Mutations in a nanobody against an AraC family transcriptional regulator

The target is an AraC family transcriptional regulator from Fodinibius.

Target sequence: MQEKKYCYKPIHLKLSLNILKKNLKQITSVQDWARYMGYSRSYFSTSFSEHFGETPYKCLCRVRYTQLHKATLQYPYKTSRAIAAEIGLKDEQALYKFLKRHYETNFTELREKLLYDKEYNN

Starting nanobody (both chains numbered sequentially, without an antibody scheme): QVQLVESGGGSVQAGGSLRLSCAASGNYLLVDTMGWFRQAPGKEREGVAALSLDLEITYYADSVKGRFTVSLDNAKNTVYLQMNSLKPEDTALYYCAATNEHPLFQVLNQKKYQYWGQGTQVTVSA

Predicted structure:
Amino acid sequence: MQEKKYCYKPIHLKLSLNILKKNLKQITSVQDWARYMGYSRSYFSTSFSEHFGETPYKCLCRVRYTQLHKATLQYPYKTSRAIAAEIGLKDEQALYKFLKRHYETNFTELREKLLYDKEYNN
Amino acid sequence: QVQLVESGGGSVQAGGSLRLSCAASGNYLLVDTMGWFRQAPGKEREGVAALSLDLEITYYADSVKGRFTVSLDNAKNTVYLQMNSLKPEDTALYYCAATNEHPLFQVLNQKKYQYWGQGTQVTVSA
């Protein structure tokens, strides 16, 4: 019987979101998230989807957006690069692609709207 | 999945107050935003108020600003709609709704919401 070289103890799937939110800067992919949870990528993807009713990738994107929203309101003048780092994205181009693909917007437009919405509706 | 149960509806005279409750159960830990919608007889359902849970940001339709307040009780997993200074035009079937995705700039758009309660009737007499 071969012991696992990584010595990771599997974390119960119910804690998946806690682990993701706590380590969002370091978890850059579903594979990273699975590793932090102590699972293979394939087992994590299947088990997560069964447990939560959505894919880990969709959930990761949603958590990134929520953190982007928070960081933008908290630090309204941080650069696109600094904001990308807050949500586990490599650089400004990754942030651009993320926003374009999932929300059909860019960071300049998003920031303007979020700051306006905060001031007008609160 | 997420189950939503509204309560607190009833009849009240104009100028009165009611508090609606929406209790969430099931897999509600993924819920990003909860909203209140209403449908008056012969009209389309419209957004009334919403609360982004993690951001703690509230949104209100212009017709209810200053009169309605949405709030959250984390201990009971319940969202409230406090309705003050009620008017006959507030008469409607009120629905609680929830979404796992943040409704970007369209927080009061019912098409952004995945889970719905059965509704509770509010009737405001002149």

All structures and binding outcomes here are computed predictions, not laboratory measurements.

1. Problem: Is the CDR3 mutant p.Leu104Glu predicted to bind more poorly than its parent, the starting nanobody? Solution: Yes, it is a poorer binder in the prediction. Neither version settles reliably on the target, so contacts cannot explain the cost of replacing a hydrophobic side chain with an acid. The parent stays.

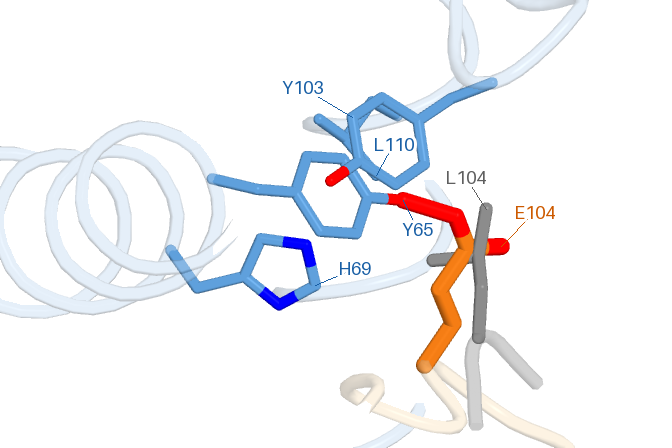
Binder mutation p.Leu104Glu, with the old side chain gray, the new one orange, and target Tyr65, His69, Tyr103 and Leu110 blue. Only one of the repeated predictions is pictured each time, with dashes for its possible hydrogen bonds; only those that persist from model to model count as bonds in the text.

2. Problem: With p.Ile57Leu in CDR2, would the binder hold onto the target more firmly? Solution: Yes, a firmer hold is predicted, and this mutant becomes the parent. The binder now has a credible placement, although Leu57 only grazes target Leu73 and Asn122. The mutation merely moves a side-chain branch, and such light contact does not explain the gain.

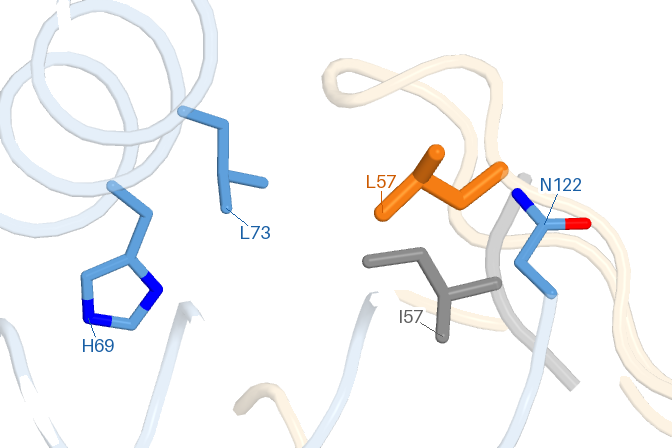
Binder mutation p.Ile57Leu with target His69, Leu73 and Asn122.

3. Problem: After p.Asn100Trp in CDR3, how well does the nanobody bind? Solution: Less well than the parent, by prediction, so the mutation is dropped. Binder Asn100 lightly touches target Arg62, whereas the mutant cannot be placed reliably. A rigid, bulky ring may fit poorly beside this charged patch.

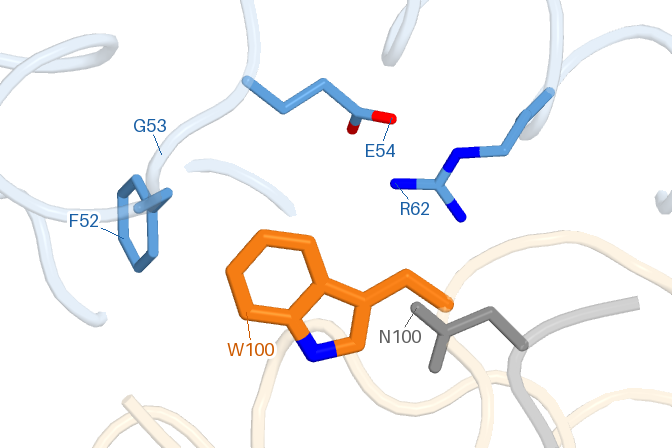
Binder mutation p.Asn100Trp with target Phe52, Gly53, Glu54 and Arg62.

4. Problem: Is p.Leu30Asp in CDR1 likely to gain or lose affinity? Solution: It is expected to lose affinity, and leucine stays. Binder Leu30 rests against target Leu17, Phe52 and Glu54, while its backbone hydrogen-bonds to target Arg62. The mutant has no dependable placement. Aspartate plausibly removes hydrophobic packing and brings a repelling charge near Glu54.

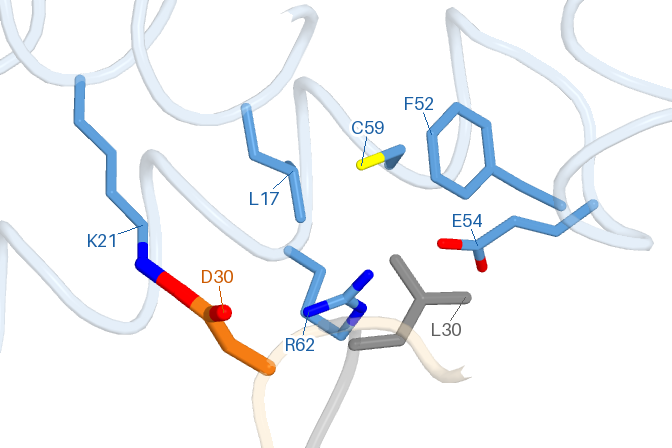
Binder mutation p.Leu30Asp with target Leu17, Phe52, Glu54 and Arg62.

5. Problem: Will p.Leu29Val/p.His102Asn let the binder engage the target more strongly? Solution: Yes, more strongly as modelled, and both mutations enter the parent. In CDR1, Val29 keeps leucine's contact with target Phe52. In CDR3, His102 lies against target His69, whereas Asn102 lies against target Tyr65. Binder Leu104 shifts from target Lys113 and Leu114 to Tyr65 and Tyr103, binder Glu101 gains a salt bridge to target Lys58, and binder Phe105 leaves target Tyr116. CDR3 seems to reseat, but neither mutation can be credited alone.

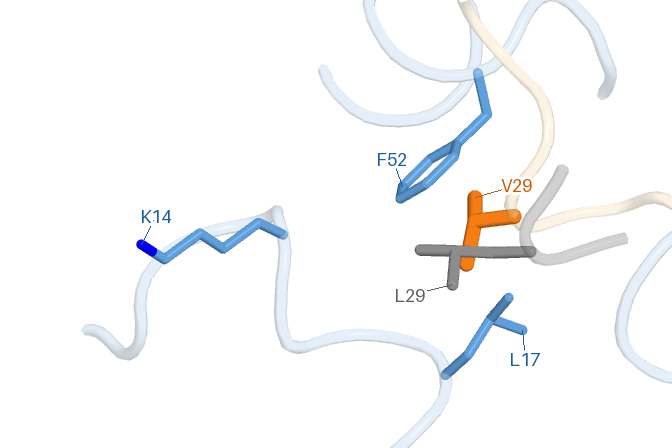
Binder mutation p.Leu29Val with target Lys14, Leu17 and Phe52.

6. Problem: Is the CDR2 mutant p.Leu55Tyr/p.Tyr59Asn a poorer binder than the parent? Solution: Yes, it is predicted to be far poorer and is discarded. In the parent, Leu55 nestles against target Thr66, His69 and Lys70, and Tyr59 against target Asn121. The mutant's placement is uncertain. Tyrosine may crowd the first site, or asparagine may be too small for the second.

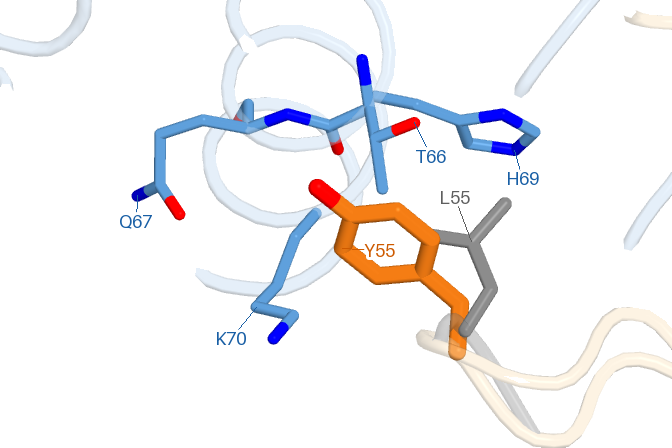
Binder mutation p.Leu55Tyr, with the mutant laid onto the parent's pose, beside target Thr66, Gln67, His69 and Lys70.

7. Problem: With p.Asn100Arg/p.Leu104Val in CDR3, would the binder hold on more firmly? Solution: Yes, the computed hold is firmer, making this the parent. Arg100 keeps asparagine's backbone hydrogen bond to target Arg62 and adds a salt bridge to target Glu54, which may outweigh the nearby positive charge of Arg62. Val104 retains target Tyr65 but gives up Tyr103. Binder Glu101 trades its bridge to target Lys58 for packing against Arg62, and binder Asn102 gains a hydrogen bond to target His69. Binder Val29 and Leu30 lose packing against target Phe52 and Glu54, respectively. Each mutation's share of the gain is unknown.

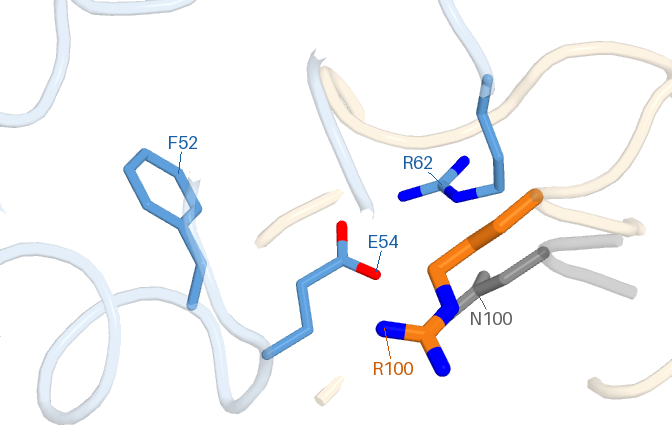
Binder mutation p.Asn100Arg with target Phe52, Glu54 and Arg62.

8. Problem: After p.Phe105Val in CDR3, how well does the nanobody bind? Solution: Far less well, according to the prediction, so the parent stands. Binder Phe105 spreads across target Leu110, Lys113, Leu114 and Asp117, of which valine keeps only Lys113. It is probably too short to cover the leucines along this helix.

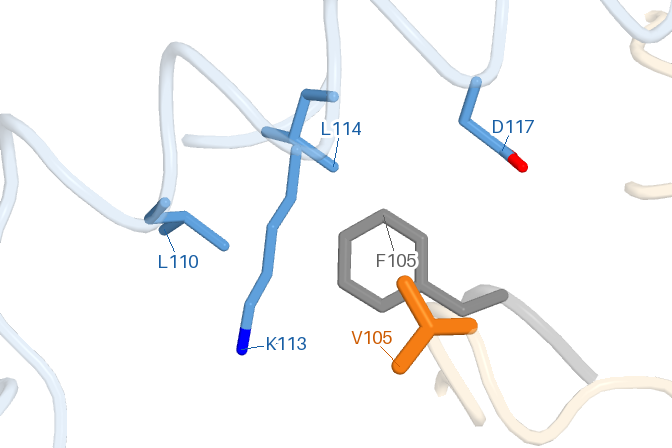
Binder mutation p.Phe105Val with target Leu110, Lys113, Leu114 and Asp117.

9. Problem: Is p.Leu30Ile/p.Phe105Trp likely to gain or lose affinity? Solution: A loss is predicted, and neither mutation is kept. Binder Ile30 preserves leucine's packing against target Leu17 and Phe52, while Trp105 keeps target Leu110, Lys113 and Leu114 but loses Asp117. Binder Tyr28 gains target Leu13, Lys14 and His51, but binder Asn27 loses its hydrogen bond to the His51 backbone. Changes in either CDR1 or CDR3 could be responsible.

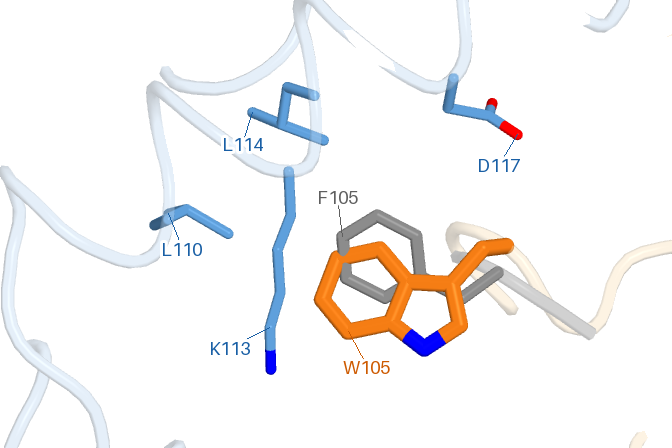
Binder mutation p.Phe105Trp with target Leu110, Lys113, Leu114 and Asp117.

10. Problem: Will p.Leu55Val in CDR2 let the binder engage more strongly? Solution: No, modelled binding is much weaker, and leucine stays. Where Leu55 sits snugly against target Thr66, His69 and Lys70, valine only skims them and Leu73. Binder Thr58 gains a hydrogen bond to target Asn122, while binder Phe105 loses target Asp117. Both side chains are hydrophobic, so leucine's extra reach appears to matter.

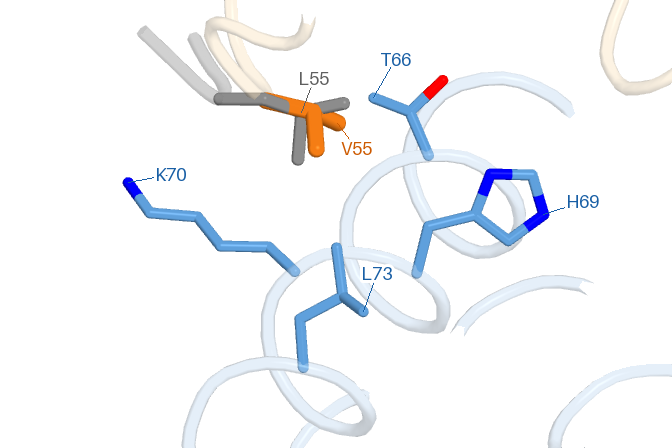
Binder mutation p.Leu55Val with target Thr66, His69, Lys70 and Leu73.

11. Problem: Is p.Asn27Lys/p.Phe105Val a poorer binder than the parent? Solution: Yes, far poorer by prediction, and it is set aside. In CDR1, Lys27 merely brushes target His51, losing asparagine's hydrogen bond to that backbone. Val105 keeps only target Asp117 from phenylalanine's patch. Binder Tyr28 gains packing against target His51 and Phe52. The valine is very costly alone, so the lysine's contribution is unclear.

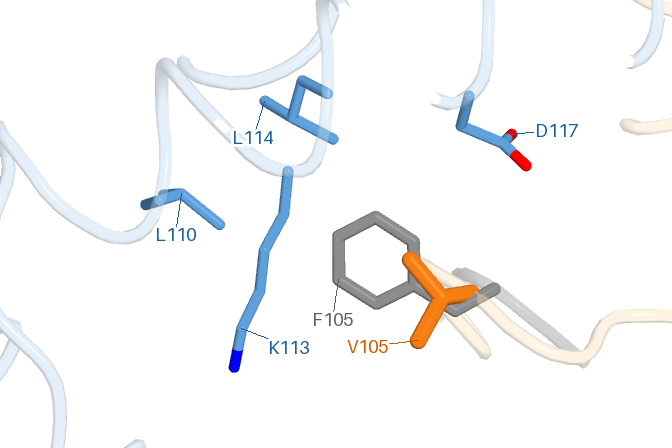
Binder mutation p.Phe105Val with target Leu110, Lys113, Leu114 and Asp117.

12. Problem: With p.Ser52Gly in CDR2, would the binder hold on more firmly? Solution: Yes, it is expected to, and this mutant becomes the parent. Neither serine nor glycine contacts the target steadily, but nearby binder Asp54 gains packing against target Lys21 and a backbone hydrogen bond to target Lys70. Glycine's small size and flexibility may let the loop settle closer.

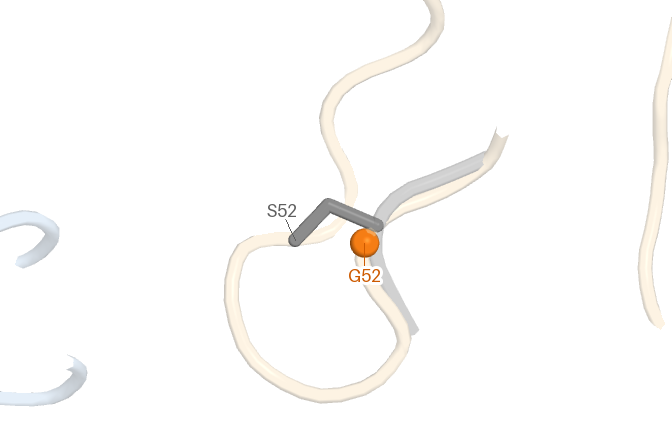
Binder mutation p.Ser52Gly, with no target residue near enough to draw.

13. Problem: After p.Phe105Trp alone, how well does the nanobody bind? Solution: Predicted binding is far weaker, so phenylalanine stays. The parent's ring covers target Leu110, Lys113, Leu114 and Asp117, whereas the mutant finds no convincing placement. Since valine also fares badly, this surface seems to need a particular size and shape, which the larger indole may exceed.

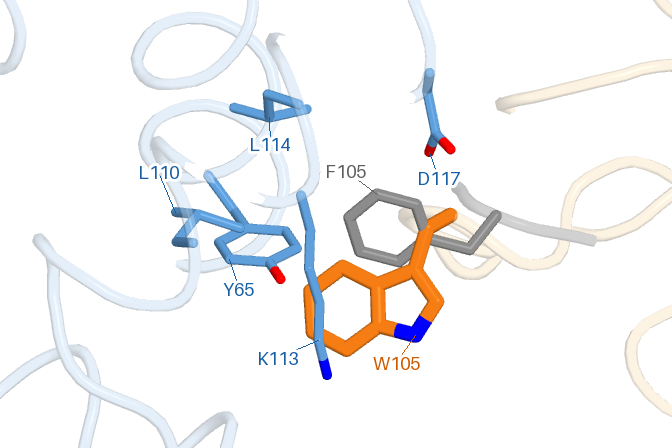
Binder mutation p.Phe105Trp with target Tyr65, Leu110, Lys113, Leu114 and Asp117.

14. Problem: Is p.Val29Glu/p.Leu55Val likely to gain or lose affinity? Solution: It is computed to lose affinity, leaving the parent unchanged. Binder Val29 grazes target Lys14, Leu17, Lys21 and Phe52; glutamate grazes only Lys14 and Leu17, forming no salt bridge. Val55 again loosens the packing against target Thr66, His69 and Lys70. Binder Asp54 exchanges its Lys21 packing and Lys70 bond for a hydrogen bond to target Gln67, and binder Leu57 gains target Lys118. Given mutant 10, Val55 is the likelier cause.

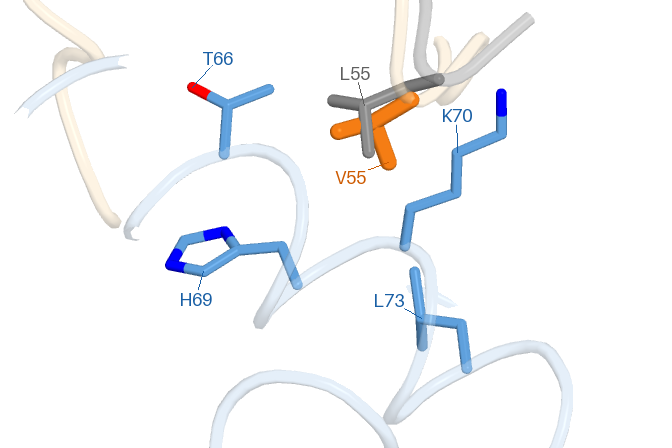
Binder mutation p.Leu55Val with target Thr66, His69, Lys70 and Leu73.

15. Problem: Will p.Gln106Lys in CDR3 let the binder engage more strongly? Solution: No, far less strongly in the prediction, and glutamine stays. Neither side chain has a lasting target contact, so the effect seems indirect. Binder Asp54 loses its packing against target Lys21 and its bond to Lys70, and binder Phe105 loses target Leu114. Binder Tyr59 gains target Asp117, and the backbone of binder Tyr60 bonds to target Asn121. Why lysine causes this shift is unclear.

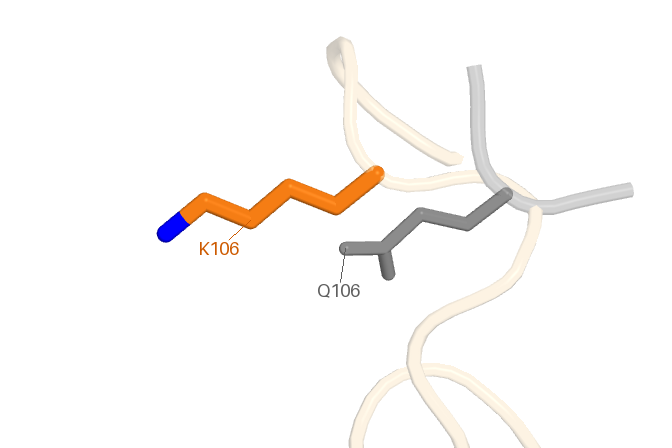
Binder mutation p.Gln106Lys, with no target residue near enough to draw.

16. Problem: Is the CDR2 mutant p.Thr58His/p.Tyr59Lys a poorer binder than the parent? Solution: Yes, it is modelled as poorer and is not retained. Binder Thr58 brushes target Asn121 and Asn122, and histidine only Asn122. Lys59 replaces tyrosine's packing against Asn121 with a salt bridge to target Asp117. The charge pair may not repay the lost ring contact, though histidine could also contribute.

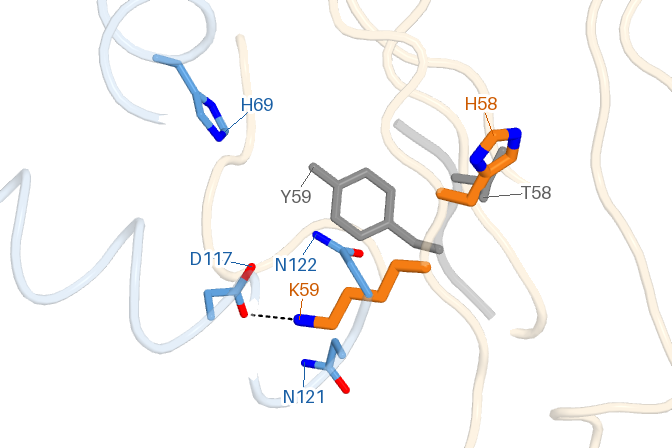
Binder mutations p.Thr58His/p.Tyr59Lys with target His69, Asp117, Asn121 and Asn122.

17. Problem: With p.Leu55Val/p.Phe105Trp, would the binder hold on more firmly? Solution: No, less firmly by prediction, and the parent stands. Val55 keeps target His69 but loses Thr66 and Lys70; Trp105 keeps target Leu110 and Lys113 but loses Leu114 and Asp117. Binder Asp54 moves its packing from target Lys21 to Thr66 and swaps its backbone bond to Lys70 for a salt bridge. Binder Leu57 gains target Lys118, while binder Asn102 loses a hydrogen bond to Thr66. The new contacts may explain why the pair costs less than either mutation does alone.

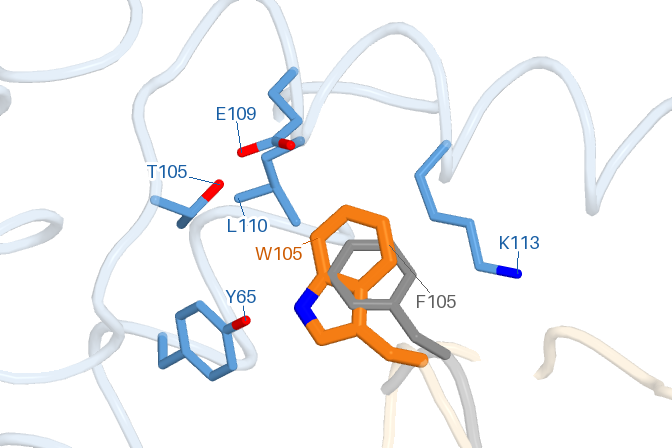
Binder mutation p.Phe105Trp, with the parent laid onto the mutant's pose, beside target Tyr65, Thr105, Glu109, Leu110 and Lys113.

The best design is mutant 12, carrying p.Leu29Val/p.Ser52Gly/p.Ile57Leu/p.Asn100Arg/p.His102Asn/p.Leu104Val. It has a confidently modelled interface and is predicted to bind far better than the starting nanobody.

Final sequence: QVQLVESGGGSVQAGGSLRLSCAASGNYVLVDTMGWFRQAPGKEREGVAALGLDLELTYYADSVKGRFTVSLDNAKNTVYLQMNSLKPEDTALYYCAATRENPVFQVLNQKKYQYWGQGTQVTVSA

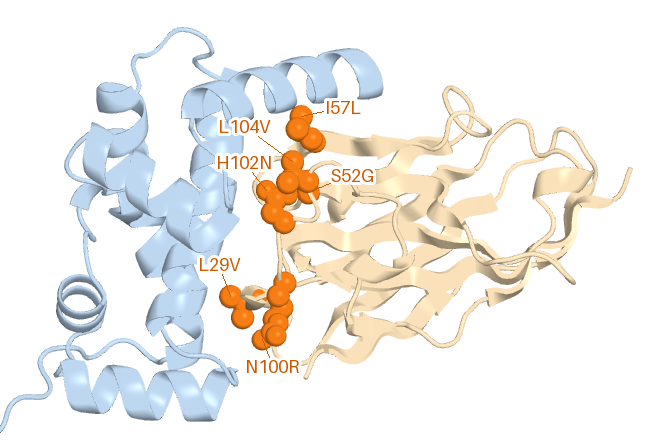
The final complex, with the target pale blue, the binder pale orange and side chains that differ from the start as orange spheres.

For this target, the predictions favor well-fitted hydrophobic side chains on the binder: Phe105 across target Leu110, Lys113, Leu114 and Asp117; Leu55 against target Thr66, His69 and Lys70; and Leu30 against target Leu17 and Phe52. In CDR2 they also favor Leu57, which ends up against target Leu73, and Gly52, which seems to help binder Asp54 reach target Lys21 and Lys70.

Other preferences rest only on paired mutations. Binder Arg100 forms a salt bridge with target Glu54, Asn102 hydrogen-bonds to target Thr66 and His69, and Asn27 bonds to the backbone of target His51. Binder Val104 lies against target Tyr65 and His69, and Tyr59 against target Asn121.

The predictions disfavor valine at binder position 55 or 105, tryptophan at 100 or 105, aspartate at 30, lysine at 106 and, in the starting nanobody at least, glutamate at 104. A new salt bridge does not ensure better predicted binding when packing is lost along the way.